The target was a YkgJ family cysteine cluster protein from Myxococcales: MSEQDKGAARDVRERYRELAAKVDTFFTRVQSRHGSAMQCKAGCTACCHVRLSVTALEASVIREGLAGLPEEERVRLAHRAKQGAPGACPALEADGRCAIYTWRPLVCRSHGVPIRHREPDGETSVSACEKNFEAGAGLPDVSPDCVLDQTTLSTVLGALDAAYADARGARRGERIRLDTLLGDSLL

The starting binder was a nanobody (VHH): QVQLQESGGGLVQAGGSLRLSCAASGSIKGYFLMGWYRQAPGKEREFVAGIFSGSLTAYADSVKGRFTISRDNAKNTVYLQMNSLKPEDTAVYYCAVLRLDVEDDDTDTAGFSTYWGQGTQVTVSS

A model of the two together, with the target as the first chain:
Amino acid sequence: MSEQDKGAARDVRERYRELAAKVDTFFTRVQSRHGSAMQCKAGCTACCHVRLSVTALEASVIREGLAGLPEEERVRLAHRAKQGAPGACPALEADGRCAIYTWRPLVCRSHGVPIRHREPDGETSVSACEKNFEAGAGLPDVSPDCVLDQTTLSTVLGALDAAYADARGARRGERIRLDTLLGDSLL
Amino acid sequence: QVQLQESGGGLVQAGGSLRLSCAASGSIKGYFLMGWYRQAPGKEREFVAGIFSGSLTAYADSVKGRFTISRDNAKNTVYLQMNSLKPEDTAVYYCAVLRLDVEDDDTDTAGFSTYWGQGTQVTVSS
């Protein structure tokens, strides 16, 4: 990549980090205002039992974080990712913590909050993690500024990922499985 | 609260050009992305082009190389220069401001929200 291309890719990654930080701040707001309705805390793994794929942009941030981990930890993650059972996230540690928590994908940052979805007919609905808001029964009591608009979030991430692909001269829309990403961390 | 007014739409022959404008009449403090979406009859609204609070721009695949987004910060106005127009570009074009301002306990902040203009029709004849 040229120096100009490296600069553009760096700019996109900075915007992604800002986006990720804003989602974390949103989560903190929801906890502050509705914490009694939330079960999200250290050791909760309800959302860690699905196979995830991530955008190339998200993968780039995760790779950077993995490069900073001790070699012993990277080896353990890579081996677990290659051996992993279907449906279990390879980043899940035996004690219930996430090995890549600081660099986790956007969906992992927002899962526990109420999320507004747009249905194909244009109607909207709100949902949350089954462990939160009394499995949905508490959602009507959530203040509007604590409901995350999925369309807004996905549009911003998609625009950033497209810009990241363009800056690298790569094809847009690449998805990378998390288990592949972690399994290759030694390369 | 942000109010958005689009202008510059109209009827144009294929291969022609149009320039859309979107003037914001309220505060856009804390915006993350300003841009354009479009909706053709019977289709979902789709992203066309956006400009982030810095200088970074993004375009849908279908318009890249033909459309250019720009902004006049002094006027809180976003422009979409549309060149080499095709019949499939026919749609209502909407200006949008996407806010992600969650750092303050500001009661007029909706967190993650989108503000929309009323739309301007672009029709490209073959």

The site was mostly helical, built around target residues V12 to F26 and T152 to D166, with L148 and R172 in loops. The nanobody met it with F32 of CDR1, F52 and L56 of CDR2, CDR3 residues including L98, L100, V102 and F112, and framework residues such as Y37, F47 and K64. Numbering is sequential along each chain and follows no antibody scheme.

All structures and outcomes here were computed rather than measured, each effect coming from a comparison of how predicted interfaces scored. Every candidate was built on and compared with the best design so far, called the template.

## Candidate 1: F112W

F112W was predicted to bind worse than the starting design. In CDR3, the phenylalanine had rested against target K22, V23, F26 and L148. Tryptophan gave up K22, kept the others and reached target L19, T152 and L153. Touching more of the target did not help, perhaps because the larger ring fitted this hydrophobic patch less well.

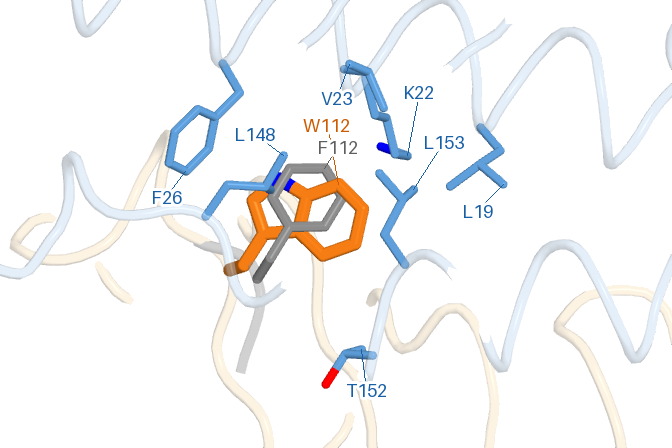
F112W near target L19, K22, V23, F26 and L148, with the old side chain gray, the new one orange and target residues blue. Here and below, any dashes link polar atoms that lie close in one sampled model; the text goes by what most predictions agree on, which may be fewer bonds.

## Candidate 2: S53T and S113D

Together, S53T and S113D were superior by the score and became part of the template. In CDR2, S53 had made no lasting contact, whereas T53 formed a backbone hydrogen bond with target R15. Position 113 in CDR3 only grazed target T152, before and after. Binder F32 also gained packing against target K22, and binder Y37 a hydrogen bond to target T155. Neither replacement was made alone, so the credit could not be divided.

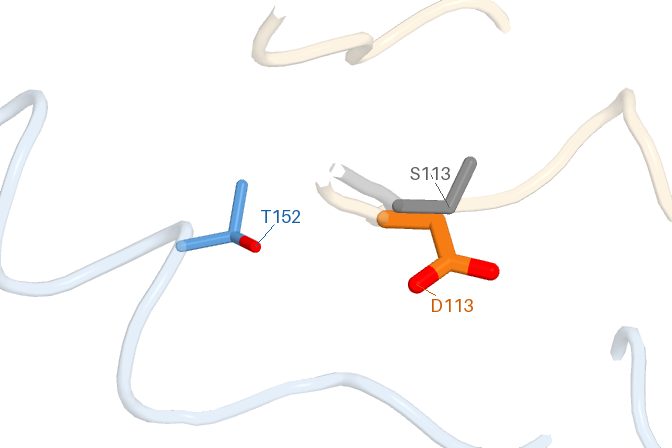
S113D beside target T152.

## Candidate 3: E103W and F112L

Combining E103W with F112L made predicted binding far worse. Binder E103 had only brushed target R29, while F112 had sat among target K22, V23, F26, L148 and L153. The candidate could not be placed reliably on the target, so its contacts were unknown. Leucine may have been too small to stand in for the ring, but the new tryptophan could also have been responsible.

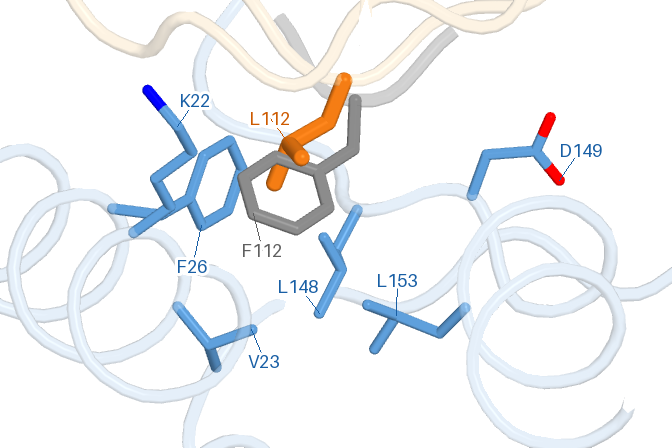
F112L among target K22, V23, F26, L148 and L153.

## Candidate 4: T107H

T107H left the score about level and was not kept. This CDR3 threonine had lain just within reach of target D145, and histidine found no steady partner. Binder K64 picked up packing against target D166, to no evident benefit.

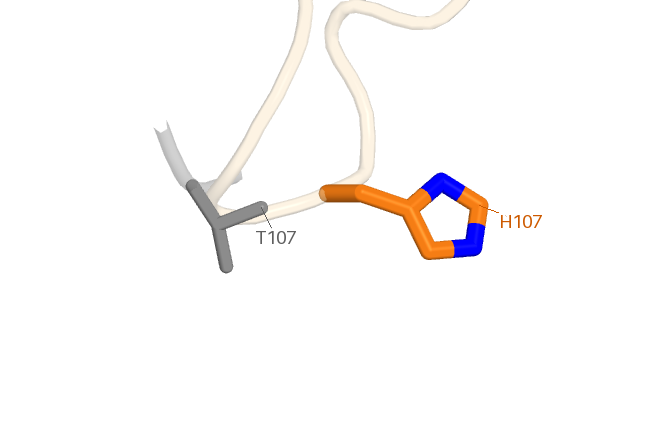
T107H, with the old binder laid onto the new pose and no target residue close enough to draw.

## Candidate 5: L56R

By the score, L56R was far inferior to the template. The CDR2 leucine had packed against target V12, and arginine traded that for a salt bridge with target D11. Binder F32 also lost target L19, although binder L100 and V102 gained contacts with target K22. A charge pair that competes with water was probably poor compensation for the lost hydrophobic packing.

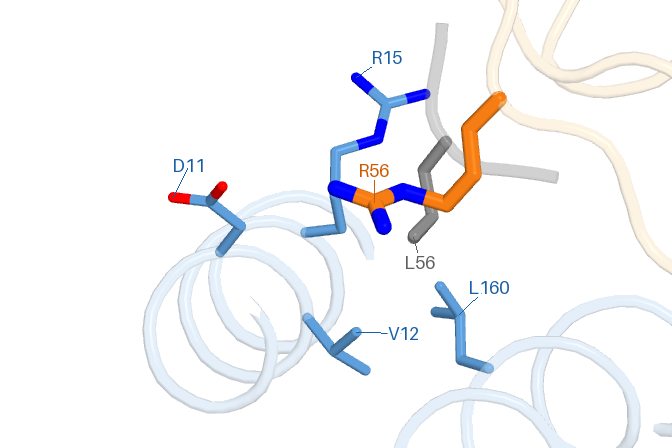
L56R with target D11, V12, R15 and L160.

## Candidate 6: F112H

The F112H candidate was predicted to bind far worse. Where phenylalanine had nestled against target V23, F26, L148 and their neighbours, histidine yielded no trustworthy arrangement of the complex. Its ring is smaller and much more polar, which plausibly suited that greasy surface badly. Here a replacement at binder position 112 was enough by itself to cause a large drop.

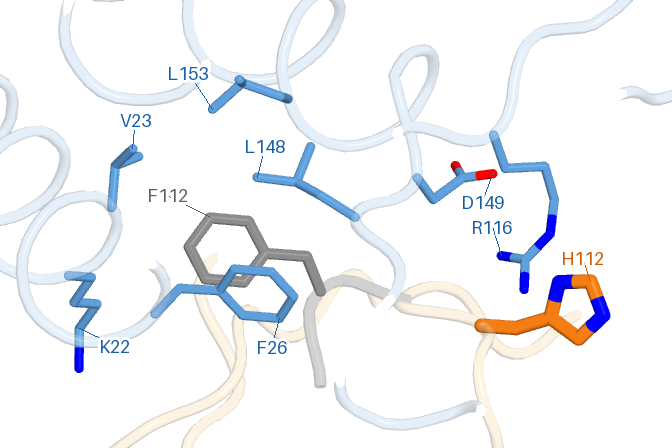
F112H laid onto the earlier design's pose, near target K22, V23, F26, L148 and L153.

## Candidate 7: L56F

L56F came out far inferior by the score. Phenylalanine kept the leucine's contact with target V12 and added target A163. However, binder Y37 lost its hydrogen bond to target T155, and binder A58 came away from target A159. Since arginine had also disturbed contacts elsewhere, the likely lesson was that larger side chains here shifted the binder, whether charged or hydrophobic.

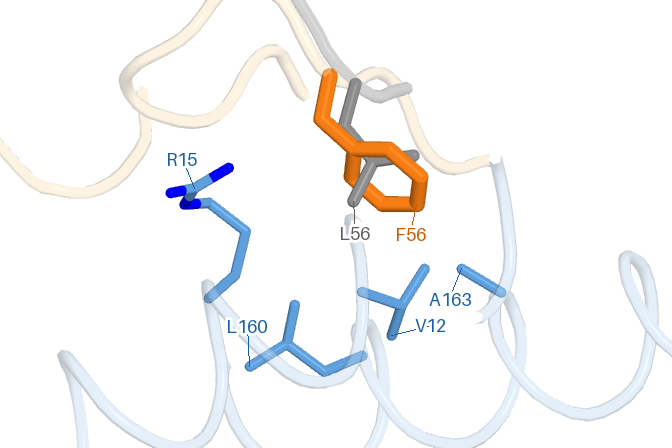
L56F with target V12, R15, L160 and A163.

## Candidate 8: F52K and G54S

With F52K and G54S, the nanobody was predicted to bind far worse. In CDR2, F52 had covered target A159 and L160, while G54 had scarcely reached target R15. No dependable pose emerged for the candidate. Putting a charged lysine against nonpolar side chains was a reasonable suspect, though the pair did not isolate it.

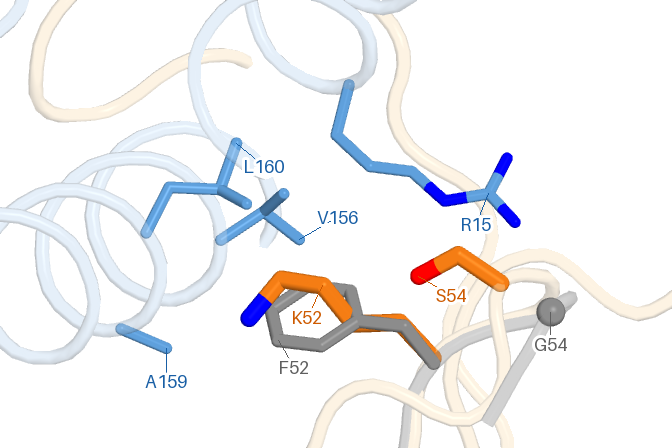
F52K and G54S laid onto the earlier design's pose, with target R15, V156, A159 and L160.

## Candidate 9: F112Y

F112Y was far inferior by the score. Tyrosine held on to target F26 but lost the phenylalanine's packing with target K22, V23, L148 and L153. Binder L98 also parted from target T155 and V156. The only chemical difference was a hydroxyl, which needs both room and a hydrogen-bond partner. Along with tryptophan and histidine, this suggested a patch selective for both shape and nonpolar character.

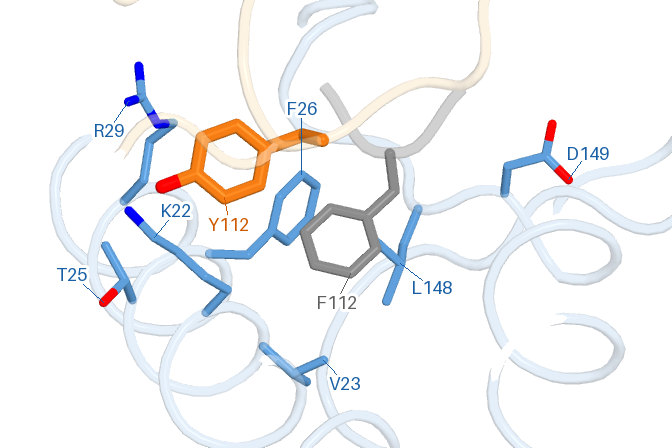
F112Y near target K22, V23, T25, F26 and L148.

## Candidate 10: A58S

A58S was predicted to bind better and joined the template. The CDR2 alanine had packed against target A159. Serine preserved that contact and added a hydrogen bond to the backbone of the same residue, while binder T53 lost its backbone bond to target R15. The gain probably came from a small hydroxyl finding a partner without disrupting the packing.

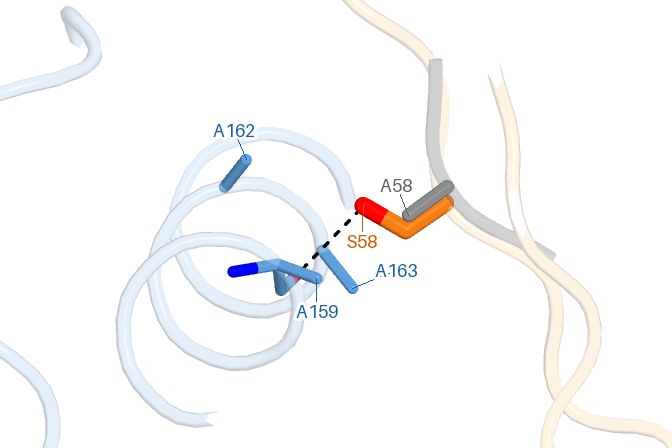
A58S beside target A159, A162 and A163.

## Candidate 11: T107P and D113N

The pair T107P and D113N made no real difference to the score, so the template stayed. Binder T107 now packed against target D145, which proline only skimmed. At binder position 113, faint contacts with target D149 and T152 became equally faint ones with target R116 and T152. Neither the threonine's packing nor the aspartate's charge appeared essential.

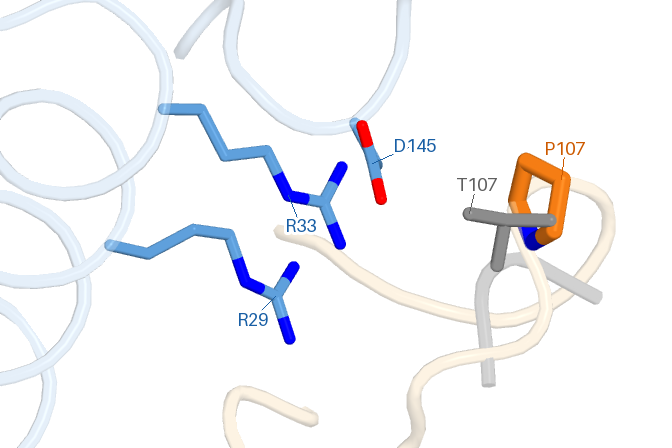
T107P with target R29, R33 and D145.

## Candidate 12: G54A

Predicted binding was about the same with G54A, which was not adopted. Glycine's marginal contact with target R15 disappeared, and binder F32 gained a backbone hydrogen bond to that arginine. Binder D113 formed a salt bridge with target R116 but also approached the like charge of target D149, so those effects may have offset each other.

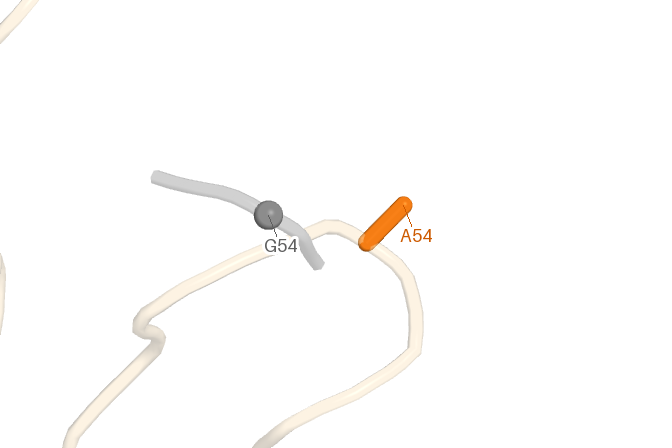
G54A, with the old binder laid onto the new pose and no target residue near enough to show.

## Candidate 13: T107S

T107S roughly tied with the template and was set aside. Lacking threonine's methyl group, serine exchanged packing against target D145 for glancing contacts with target R33 and D145. Like the histidine and proline candidates, it suggested that this CDR3 position contributed little.

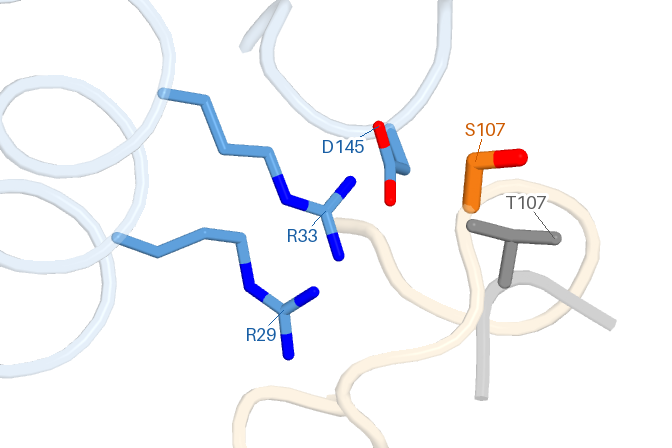
T107S with target R29, R33 and D145.

## Candidate 14: G54M

G54M was neither superior nor inferior by the score, and glycine stayed. The light touch on target R15 was lost, and methionine made no consistent contact despite its length. Binder F32 gained a backbone hydrogen bond to target R15, while binder D61 stopped packing against target R172. The added hydrophobic bulk apparently had nothing to lean on.

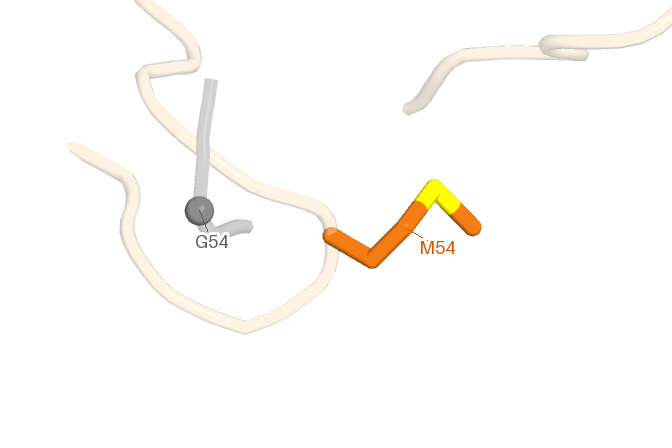
G54M, with the old binder laid onto the new pose and no target residue within drawing range.

## Candidate 15: L98A

L98A was superior by the score and was carried forward. The CDR3 leucine had packed against target T152, T155 and V156, whereas alanine hardly reached T152 and V156. Meanwhile, binder F112 gained target T152 and let go of target K22. The contacts lost at position 98 did not explain the improvement, but a smaller residue may have let the loop settle better against the helix.

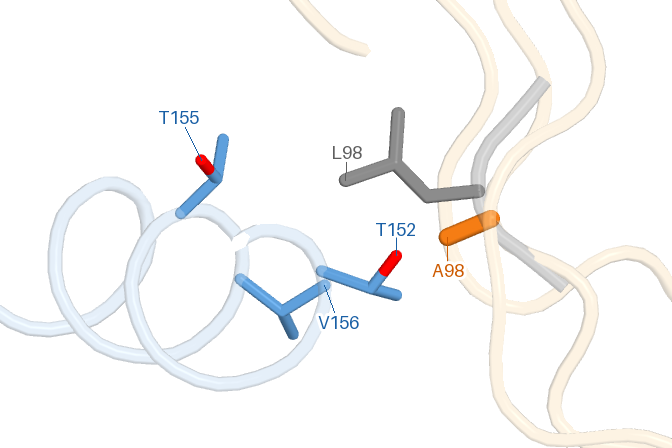
L98A facing target T152, T155 and V156.

## Candidate 16: D113A

D113A was predicted to bind about as well as the template and was not retained. Both side chains lay at the fringe of target D149 and T152. Binder F112 regained target K22, while binder L100 and V102 lost contacts with it, and binder D104 lost its backbone hydrogen bond to target R29. The aspartate introduced earlier therefore seemed dispensable, at least in this template.

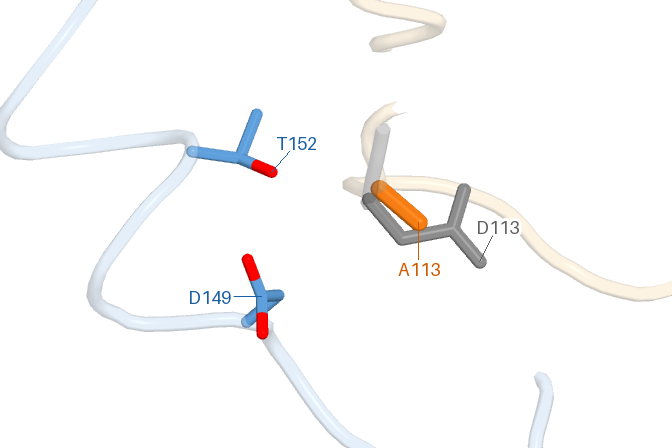
D113A beside target D149 and T152.

## Candidate 17: D104S

The score was essentially unmoved by D104S, leaving the template as it was. In CDR3, D104 had made a backbone hydrogen bond with target R29, which serine merely grazed. Binder D61 gained a salt bridge with target R172. Either the lost bond mattered little or the new charge pair made up for it.

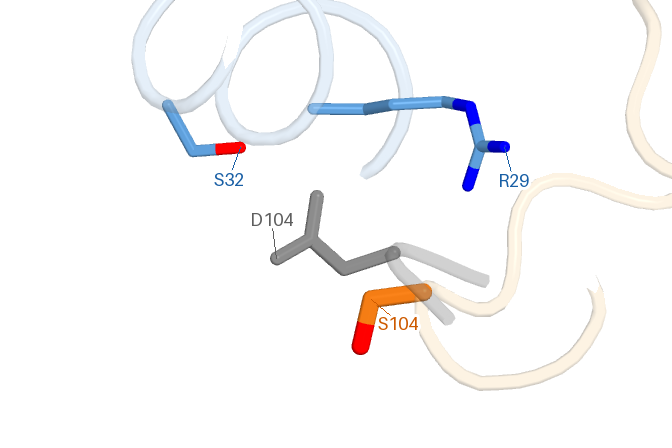
D104S with target R29 and S32.

## Candidate 18: F52L and T53S

F52L together with T53S was predicted to bind worse. Leucine still packed against target A159 and L160, and serine, like threonine, only brushed target R15 and E18. Binder F32, L56 and D61 gained contacts, but binder F112 lost target T152 and L153. A smaller side chain at position 52 may have altered how the binder sat, although the return to serine at 53 could have contributed.

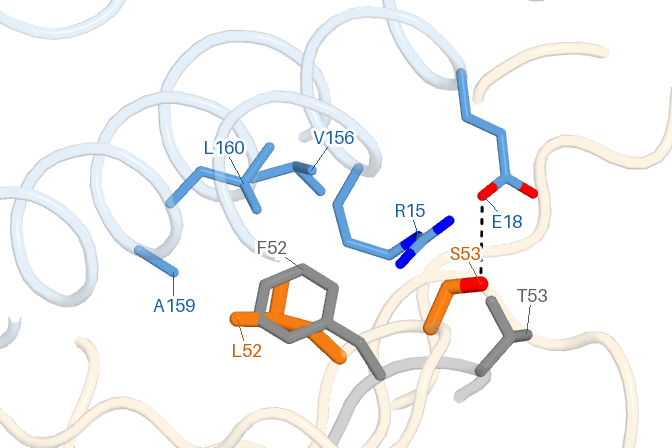
F52L and T53S with target R15, E18, V156, A159 and L160.

## The resulting design

The best design overall was candidate 15, carrying S53T, A58S, L98A and S113D: QVQLQESGGGLVQAGGSLRLSCAASGSIKGYFLMGWYRQAPGKEREFVAGIFTGSLTSYADSVKGRFTISRDNAKNTVYLQMNSLKPEDTAVYYCAVARLDVEDDDTDTAGFDTYWGQGTQVTVSS

It was predicted to bind far better than the starting nanobody, and its interface was modelled with confidence.

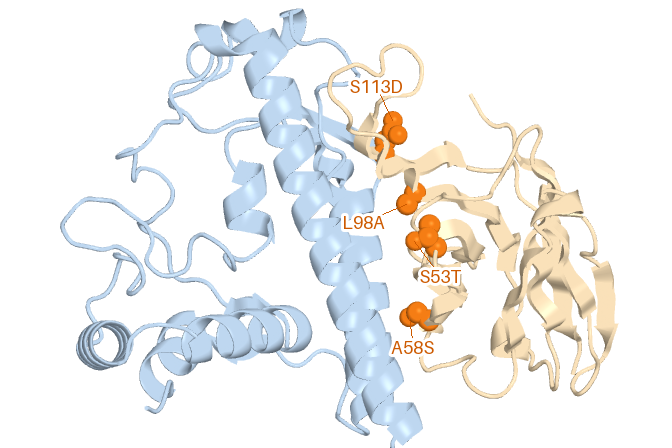
The whole final complex, with the target pale blue, the binder pale orange and side chains that differ from the start as orange spheres.

For this target, the predictions favored closely fitted hydrophobic side chains. The clearest preferences were phenylalanine at binder position 112, against target V23, F26, L148 and L153, and leucine at 56, against target V12. Phenylalanine at 52, over target A159 and L160, also looked worth keeping, though it was only replaced in pairs. Binder F32, Y37, F47, L100 and V102 supplied further packing, and Y59, K64 and T114 made polar contacts, but none was varied.

Small residues were favored at binder position 58, where serine bonded to the target backbone, and at 98, where alanine outscored leucine. Threonine belonged to the better design in both comparisons at 53, without being isolated. Binder positions 54, 104, 107 and 113 were indifferent to the single replacements tried. The changes to avoid, by these predictions, were a larger or more polar ring at 112, a bulkier or positively charged side chain at 56, and probably loss of the ring at 52.